Interviewer: The target is the U6 snRNA-associated Sm-like protein LSm8: MFSLIQLSGTVAVITSDGRMIVGTLKGFDQTINLILDESHERVFSSSQGVEQVVLGLYIVRGDNVAVIGEIDEETDSALDLGNIRAEPLNSVAH

The starting binder is a nanobody: QVQLQESGGGLVQAGGSLRLSCAASGRISDNFVMGWFRQAPGKEREFVAAVLRSLDSSYYADSVKGRFTISRDNAKNTVFLQMNSLKPEDTAVYYCAGGEFVDRLKDSDEYDYWGKGTQVTVSS

Structure prediction before any mutation:
Amino acid sequence: MFSLIQLSGTVAVITSDGRMIVGTLKGFDQTINLILDESHERVFSSSQGVEQVVLGLYIVRGDNVAVIGEIDEETDSALDLGNIRAEPLNSVAH
Amino acid sequence: QVQLQESGGGLVQAGGSLRLSCAASGRISDNFVMGWFRQAPGKEREFVAAVLRSLDSSYYADSVKGRFTISRDNAKNTVFLQMNSLKPEDTAVYYCAGGEFVDRLKDSDEYDYWGKGTQVTVSS
Repeated sequence: MFSLIQLSGTVAVITSDGRMIVGTLKGFDQTINLILDESHERVFSSSQGVEQVVLGLYIVRGDNVAVIGEIDEETDSALDLGNIRAEPLNSVAH
Repeated sequence: QVQLQESGGGLVQAGGSLRLSCAASGRISDNFVMGWFRQAPGKEREFVAAVLRSLDSSYYADSVKGRFTISRDNAKNTVFLQMNSLKPEDTAVYYCAGGEFVDRLKDSDEYDYWGKGTQVTVSS
């Protein structure tokens, strides 16, 4: 069972519909509803660099959370998102 | 349908306090977000504060942080905005807003239900 108590700083959330949302975890509840501050979505494509769409103070609903992870800020800040090409994430299905 | 009704607006001197209430009528879920926006004459409507029923936390615009407190009474589907240390710049019509599918808390376009507004006037 994954514990949110040990997460700090900047997190990345993969939603069930395949979005990647990055932000500061400000709060959560027992059903894994998340509040992210200073958040953005990272939009991947095979033909263009990663687009960052500003979301600000954002709720990710627990039934739409697929993966949560901490971001290593040193590694992440070194990424050149404008040169990354990747296929968009697919929706998570069972 | 959800209807929102604000109360508690009025005239107050700078440095004073005022408490706004907003009651929601109709059926709302635990995911319902309620909050406050305000609009001064000639300005765009701006976010003030919000609370999610299922989360035990409150969120504020920087301009009011430390002075305003949002709270809720889930038994009555009511939110309150306690406004302390009021400034003339806080003068505005205050709107209660609500929605089931609010993801961007500070984005007024995300909220489906709006009260008629209550005037708050802060005199110097």

Where do they meet?

Designer: The nanobody's CDR2 lies against target strand residues F28, D29, I35 and I59 and loop residue L57. Its CDR3 runs along target L57 to R61, pairing backbone with backbone. Numbering is sequential along each chain. All structures and changes in binding here are predictions, not measurements. Each mutant is compared with the template, the best design so far.

Interviewer: Binder N31, in CDR1, grazes target R61. What does N31->D do?

Designer: It is predicted to be neutral. D31 forms a salt bridge and a backbone hydrogen bond with R61, but these may gain little over contact with water. The template stays.

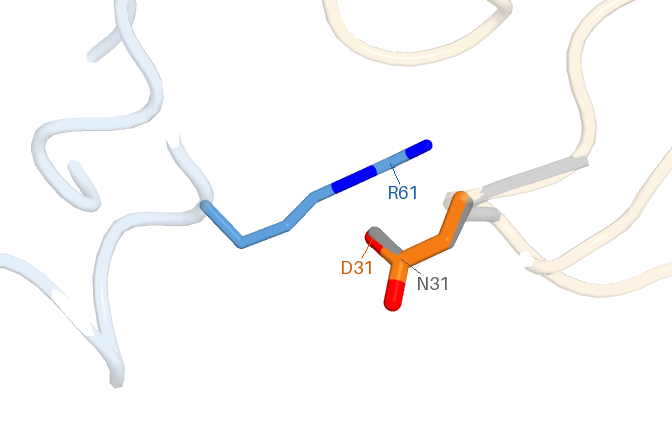
N31->D beside target R61, with the old side chain gray, the new one orange and target residues blue. These views use one predicted model apiece and draw its polar contacts as dashes; the text follows the consensus of the predictions, so the two can differ.

Interviewer: What about L52->S in CDR2, where the leucine rests against target I59?

Designer: That ranks worse and is dropped. Serine keeps no steady contact, although binder L55 and L105 pick up some. A small polar group probably covers the hydrophobic I59 poorly.

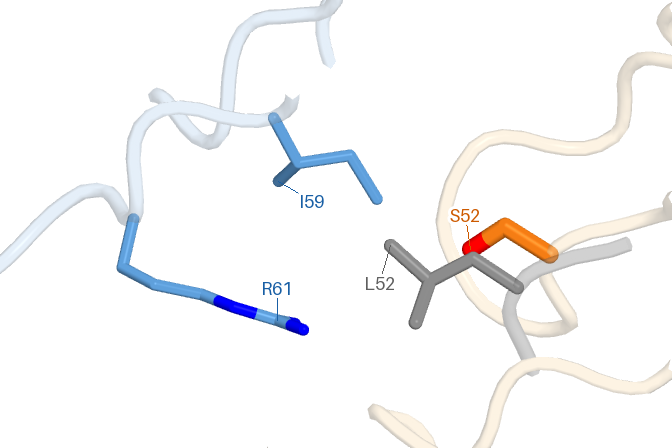
L52->S with target I59 and R61.

Interviewer: And N31->S, back at the light contact with target R61?

Designer: It scores level with the template, which stays. S31 makes a backbone hydrogen bond to R61, and binder S54 bonds to target D29. Position 31 seems tolerant of small polar residues.

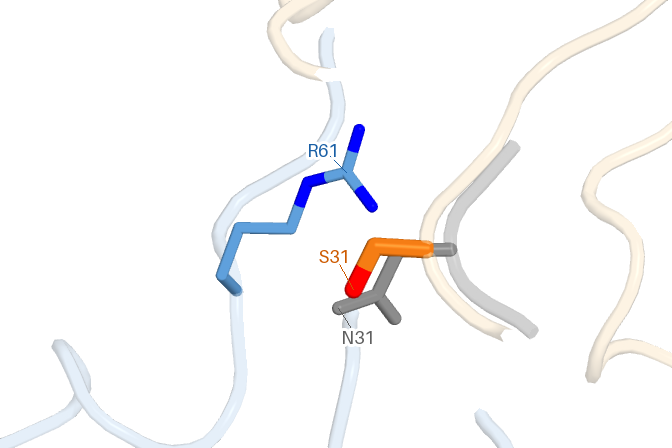
N31->S with target R61.

Interviewer: One mutant combines L52->E with V102->I in CDR3. The leucine touches target I59, and the valine has a backbone hydrogen bond to target R61.

Designer: The pair is a large predicted loss, with no reliable bound arrangement, and is discarded. A charge beside I59 could be costly, but the two effects cannot be separated.

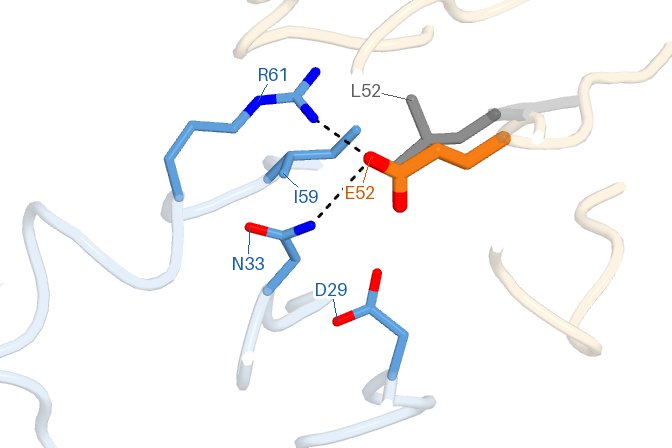
L52->E with target D29, N33, I59 and R61.

Interviewer: Binder L55, in CDR2, sits against target F28, D29 and I35. How does L55->K fare?

Designer: It is predicted to be very harmful, so leucine stays. The complex no longer takes a dependable shape. Although D29 offers an opposite charge, this partly hydrophobic patch probably resists burying a lysine.

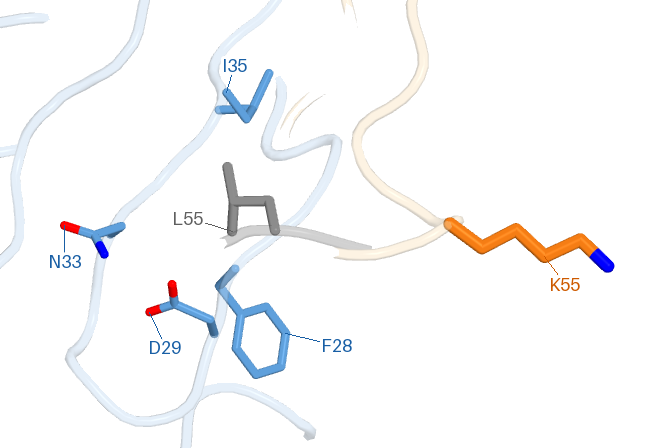
L55->K laid onto the earlier design's pose, with target F28, D29, N33 and I35.

Interviewer: And L55->I, against those same residues?

Designer: It scores above the template and replaces it. I55 keeps those contacts and adds target G27 and N33. Binder N31 also settles against target R61, and binder S54 hydrogen-bonds to target D29. Isoleucine is similarly hydrophobic but branches nearer the backbone, which seems to fit better.

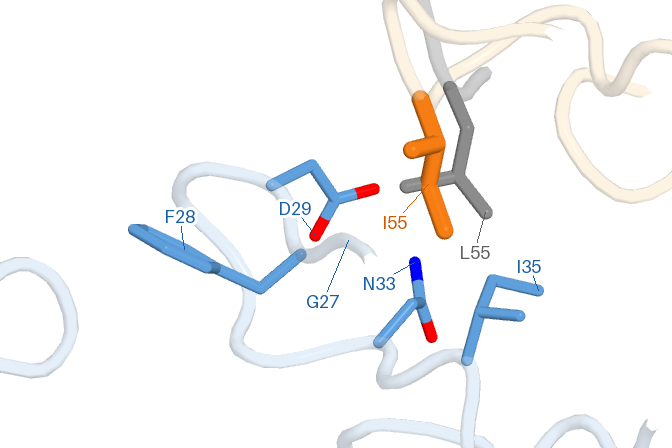
L55->I with target G27, F28, D29, N33 and I35.

Interviewer: What if I55->S, at that patch, comes with D103->W? Binder D103, in CDR3, touches target Y58 and pairs its backbone with target I59.

Designer: That mutant ranks far worse and is set aside. Its placement is too uncertain to read contacts from. Lost packing at 55, excess bulk at 103 or both could be responsible.

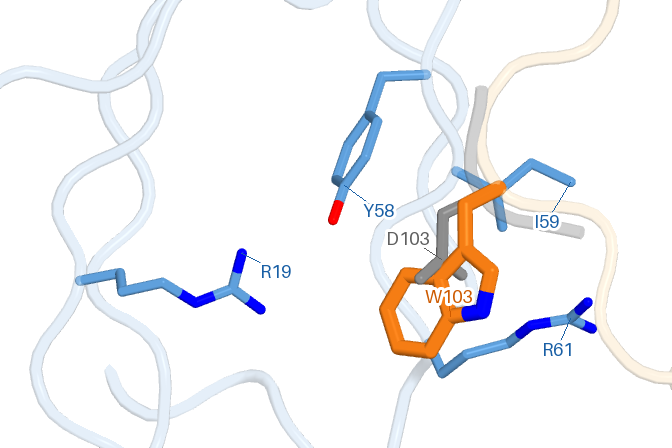
D103->W with target R19, Y58, I59 and R61.

Interviewer: How about D103->F alone, again beside target Y58 and I59?

Designer: A predicted gain, and it joins I55 in the template. F103 keeps the Y58 contact and the backbone pairing, while binder V102 loses its hydrogen bond to target R61. The contacts do not explain the gain, though an uncharged side chain may sit more comfortably against Y58.

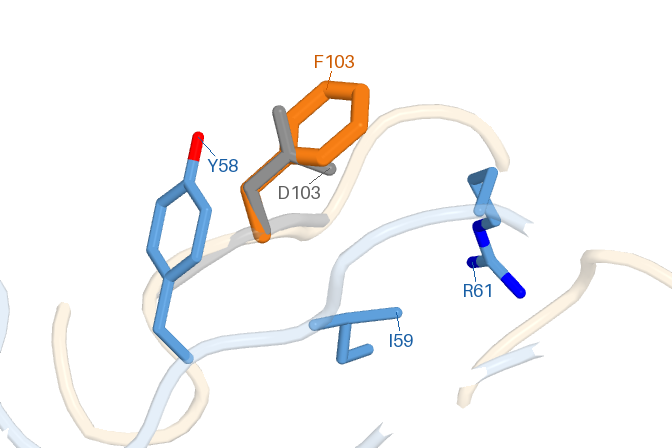
D103->F with target Y58, I59 and R61.

Interviewer: Binder S57, in CDR2, only brushes target K26 and G27. What comes of S57->Q?

Designer: It is predicted to be harmless, but is not kept. Glutamine also skims target F28, and binder V102 regains its bond to target R61. The extra length apparently finds little to hold.

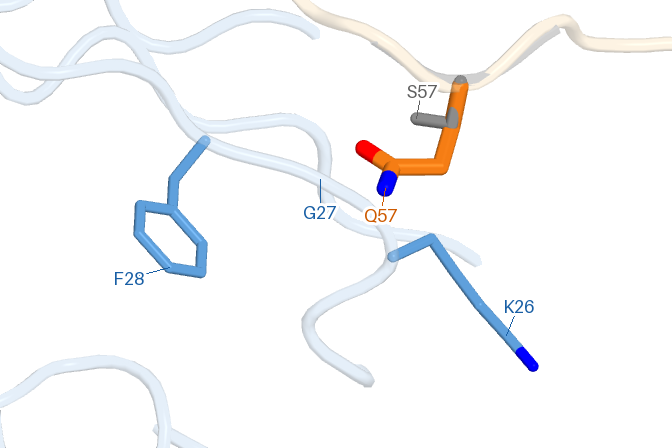
S57->Q with target K26, G27 and F28.

Interviewer: Take N31->D together with L52->V. In this template, N31 touches target R61 and has a backbone hydrogen bond with it, while L52 contacts target I35 and I59.

Designer: Together they are predicted to be beneficial, and both are carried forward. D31 adds the salt bridge, while V52 only grazes I35 and I59. Binder S57 and Y59 gain hydrogen bonds to the backbone of target K26, and Y59 also leans on that residue. Perhaps valine lets CDR2 settle while staying hydrophobic, unlike serine. N31->D was neutral earlier, but on a different template, so neither mutation can take sole credit.

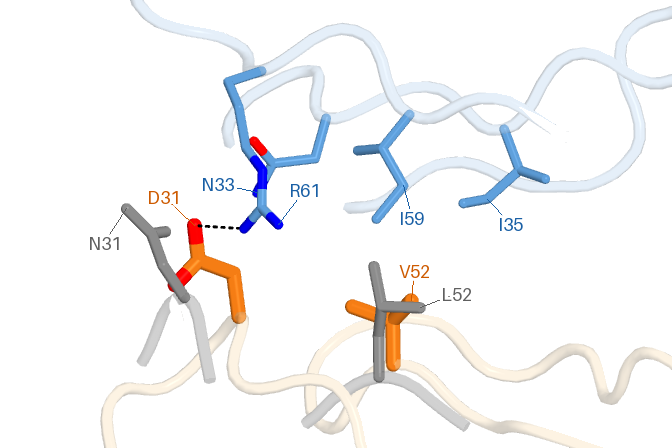
L52->V and N31->D with target N33, I35, I59 and R61.

Interviewer: Now that binder S57 bonds to the backbone of target K26, what does S57->Q do?

Designer: It ranks about the same, and serine stays. Glutamine trades the bond for faint contacts with target K26, G27 and F28, suggesting that the bond contributes little.

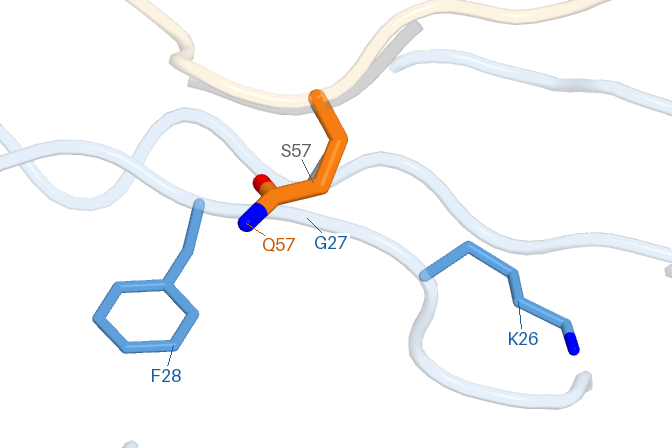
S57->Q with target K26, G27 and F28.

Interviewer: Binder R104, in CDR3, lies against target Y58. What about R104->F?

Designer: It scores far below the template and is dropped. No convincing complex emerges. A rigid ring may not fit where arginine's flexible chain does, or the charge may matter.

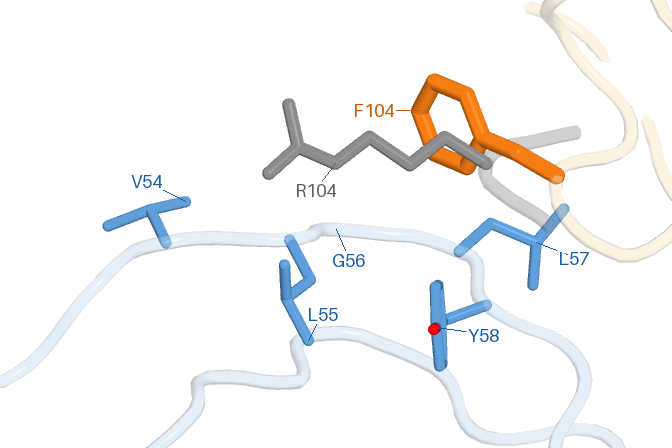
R104->F with target V54, L55, G56, L57 and Y58.

Interviewer: Binder F103 now touches target Y58 and R61 and pairs with the backbone of I59. How does F103->N compare?

Designer: The prediction is neutral, so the template stands. Asparagine gives up the R61 contact, keeps Y58 and the pairing, and adds a hydrogen bond to the I59 backbone. A ring appears unnecessary here.

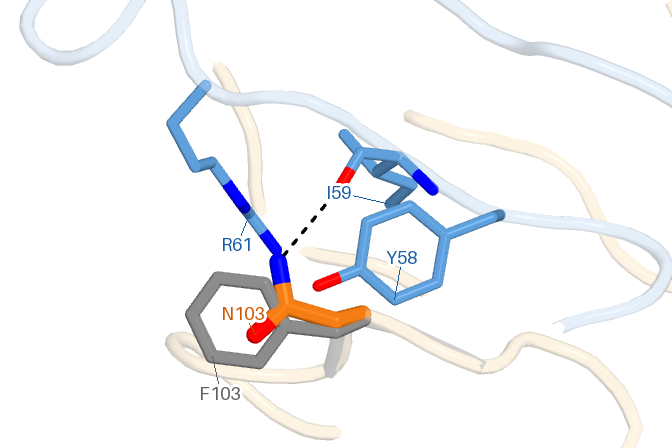
F103->N with target Y58, I59 and R61.

Interviewer: And F103->L, starting from the same contacts?

Designer: It too scores level, and F103 remains. Leucine holds Y58 and the pairing but not R61, and binder L105 loses touch with target I35. With three such different residues comparable, the earlier gain may have come from removing aspartate's charge.

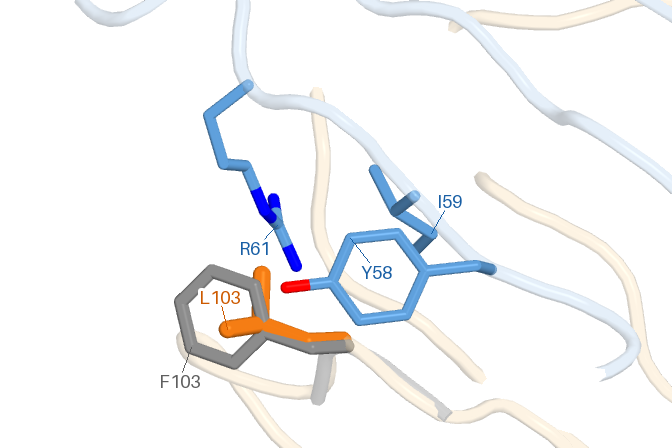
F103->L with target Y58, I59 and R61.

Interviewer: Consider Y59->W with R104->Y. Binder Y59 touches target K26, I35 and L57 and bonds to the K26 backbone, while R104 rests on target Y58.

Designer: The combination is predicted to be strongly deleterious and is not kept. It gives no trustworthy pose. Another ring at 104 echoes the phenylalanine result, but the larger tryptophan could also contribute.

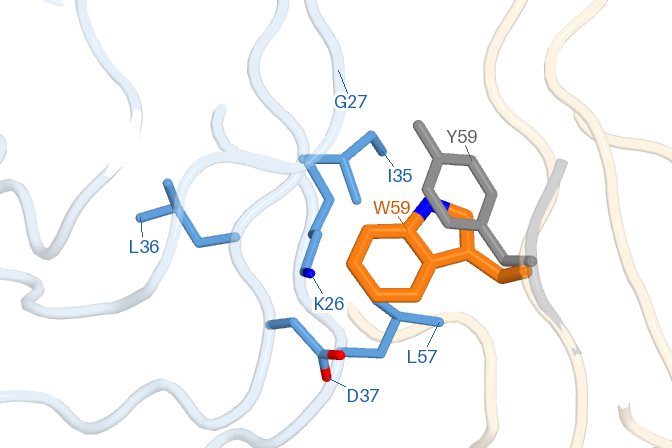
Y59->W laid onto the earlier design's pose, with target K26, G27, I35, L36, D37 and L57.

Interviewer: What does Y59->L do alone, at that same spot?

Designer: It ranks far worse, so tyrosine stays. The nanobody's position becomes uncertain. Tyrosine probably suits this spot through both its flat ring and its hydroxyl, and leucine has neither.

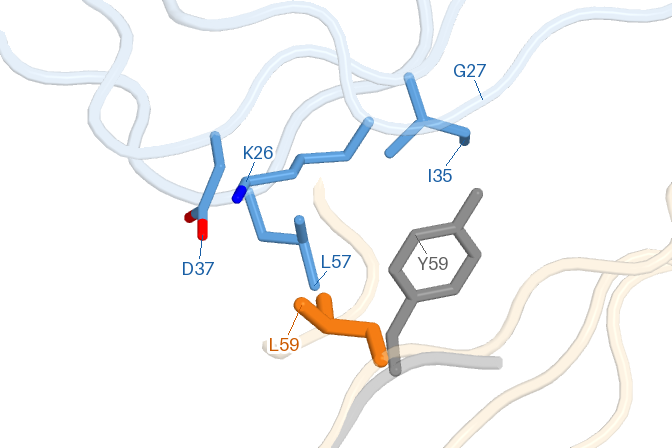
Y59->L laid onto the earlier design's pose, with target K26, G27, I35, D37 and L57.

Interviewer: Binder L105, in CDR3, nestles against target I35, L57 and I59 and pairs with the L57 backbone. What about L105->F?

Designer: That is a large predicted loss and is discarded. No well-defined complex results. The ring may overfill the hydrophobic space and disturb the pairing.

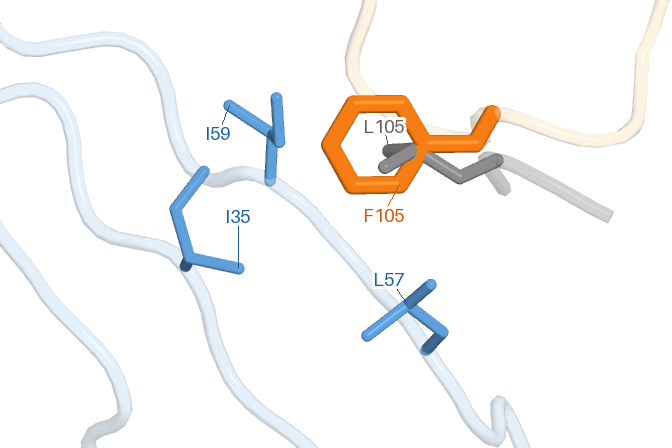
L105->F with target I35, L57 and I59.

Interviewer: Which design comes out best overall?

Designer: The one carrying N31->D, L52->V, L55->I and D103->F. It ranks far better than the start, with a confidently predicted interface. Its sequence is: QVQLQESGGGLVQAGGSLRLSCAASGRISDDFVMGWFRQAPGKEREFVAAVVRSIDSSYYADSVKGRFTISRDNAKNTVFLQMNSLKPEDTAVYYCAGGEFVFRLKDSDEYDYWGKGTQVTVSS

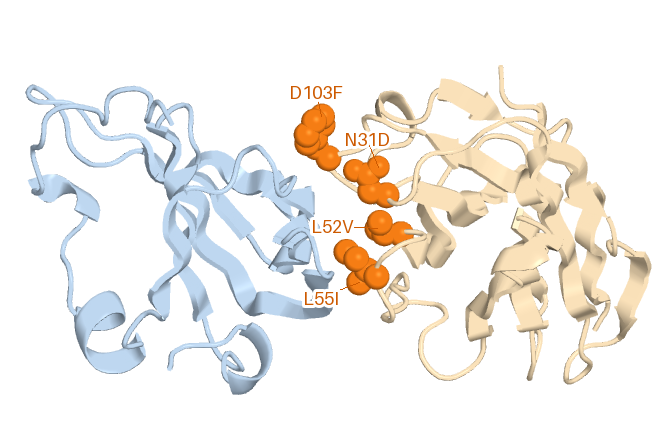
The final complex, with the target pale blue, the binder pale orange and side chains that differ from the start as orange spheres.

Interviewer: So what does this target want from a binder?

Designer: The predictions favor aliphatic side chains around target I35, L57 and I59: isoleucine at binder 55, leucine at 105 and a hydrophobic residue at 52, where valine features in the best design. They favor tyrosine at binder 59, reaching target K26, and arginine at 104, against target Y58. The CDR3 backbone should stay paired with target L57 and I59, with an uncharged residue such as phenylalanine, leucine or asparagine at binder 103. Binder positions 31 and 57 look more tolerant of polar substitutions. The predictions argue against serine at binder 52, lysine at 55, leucine at 59 and phenylalanine at 104 or 105.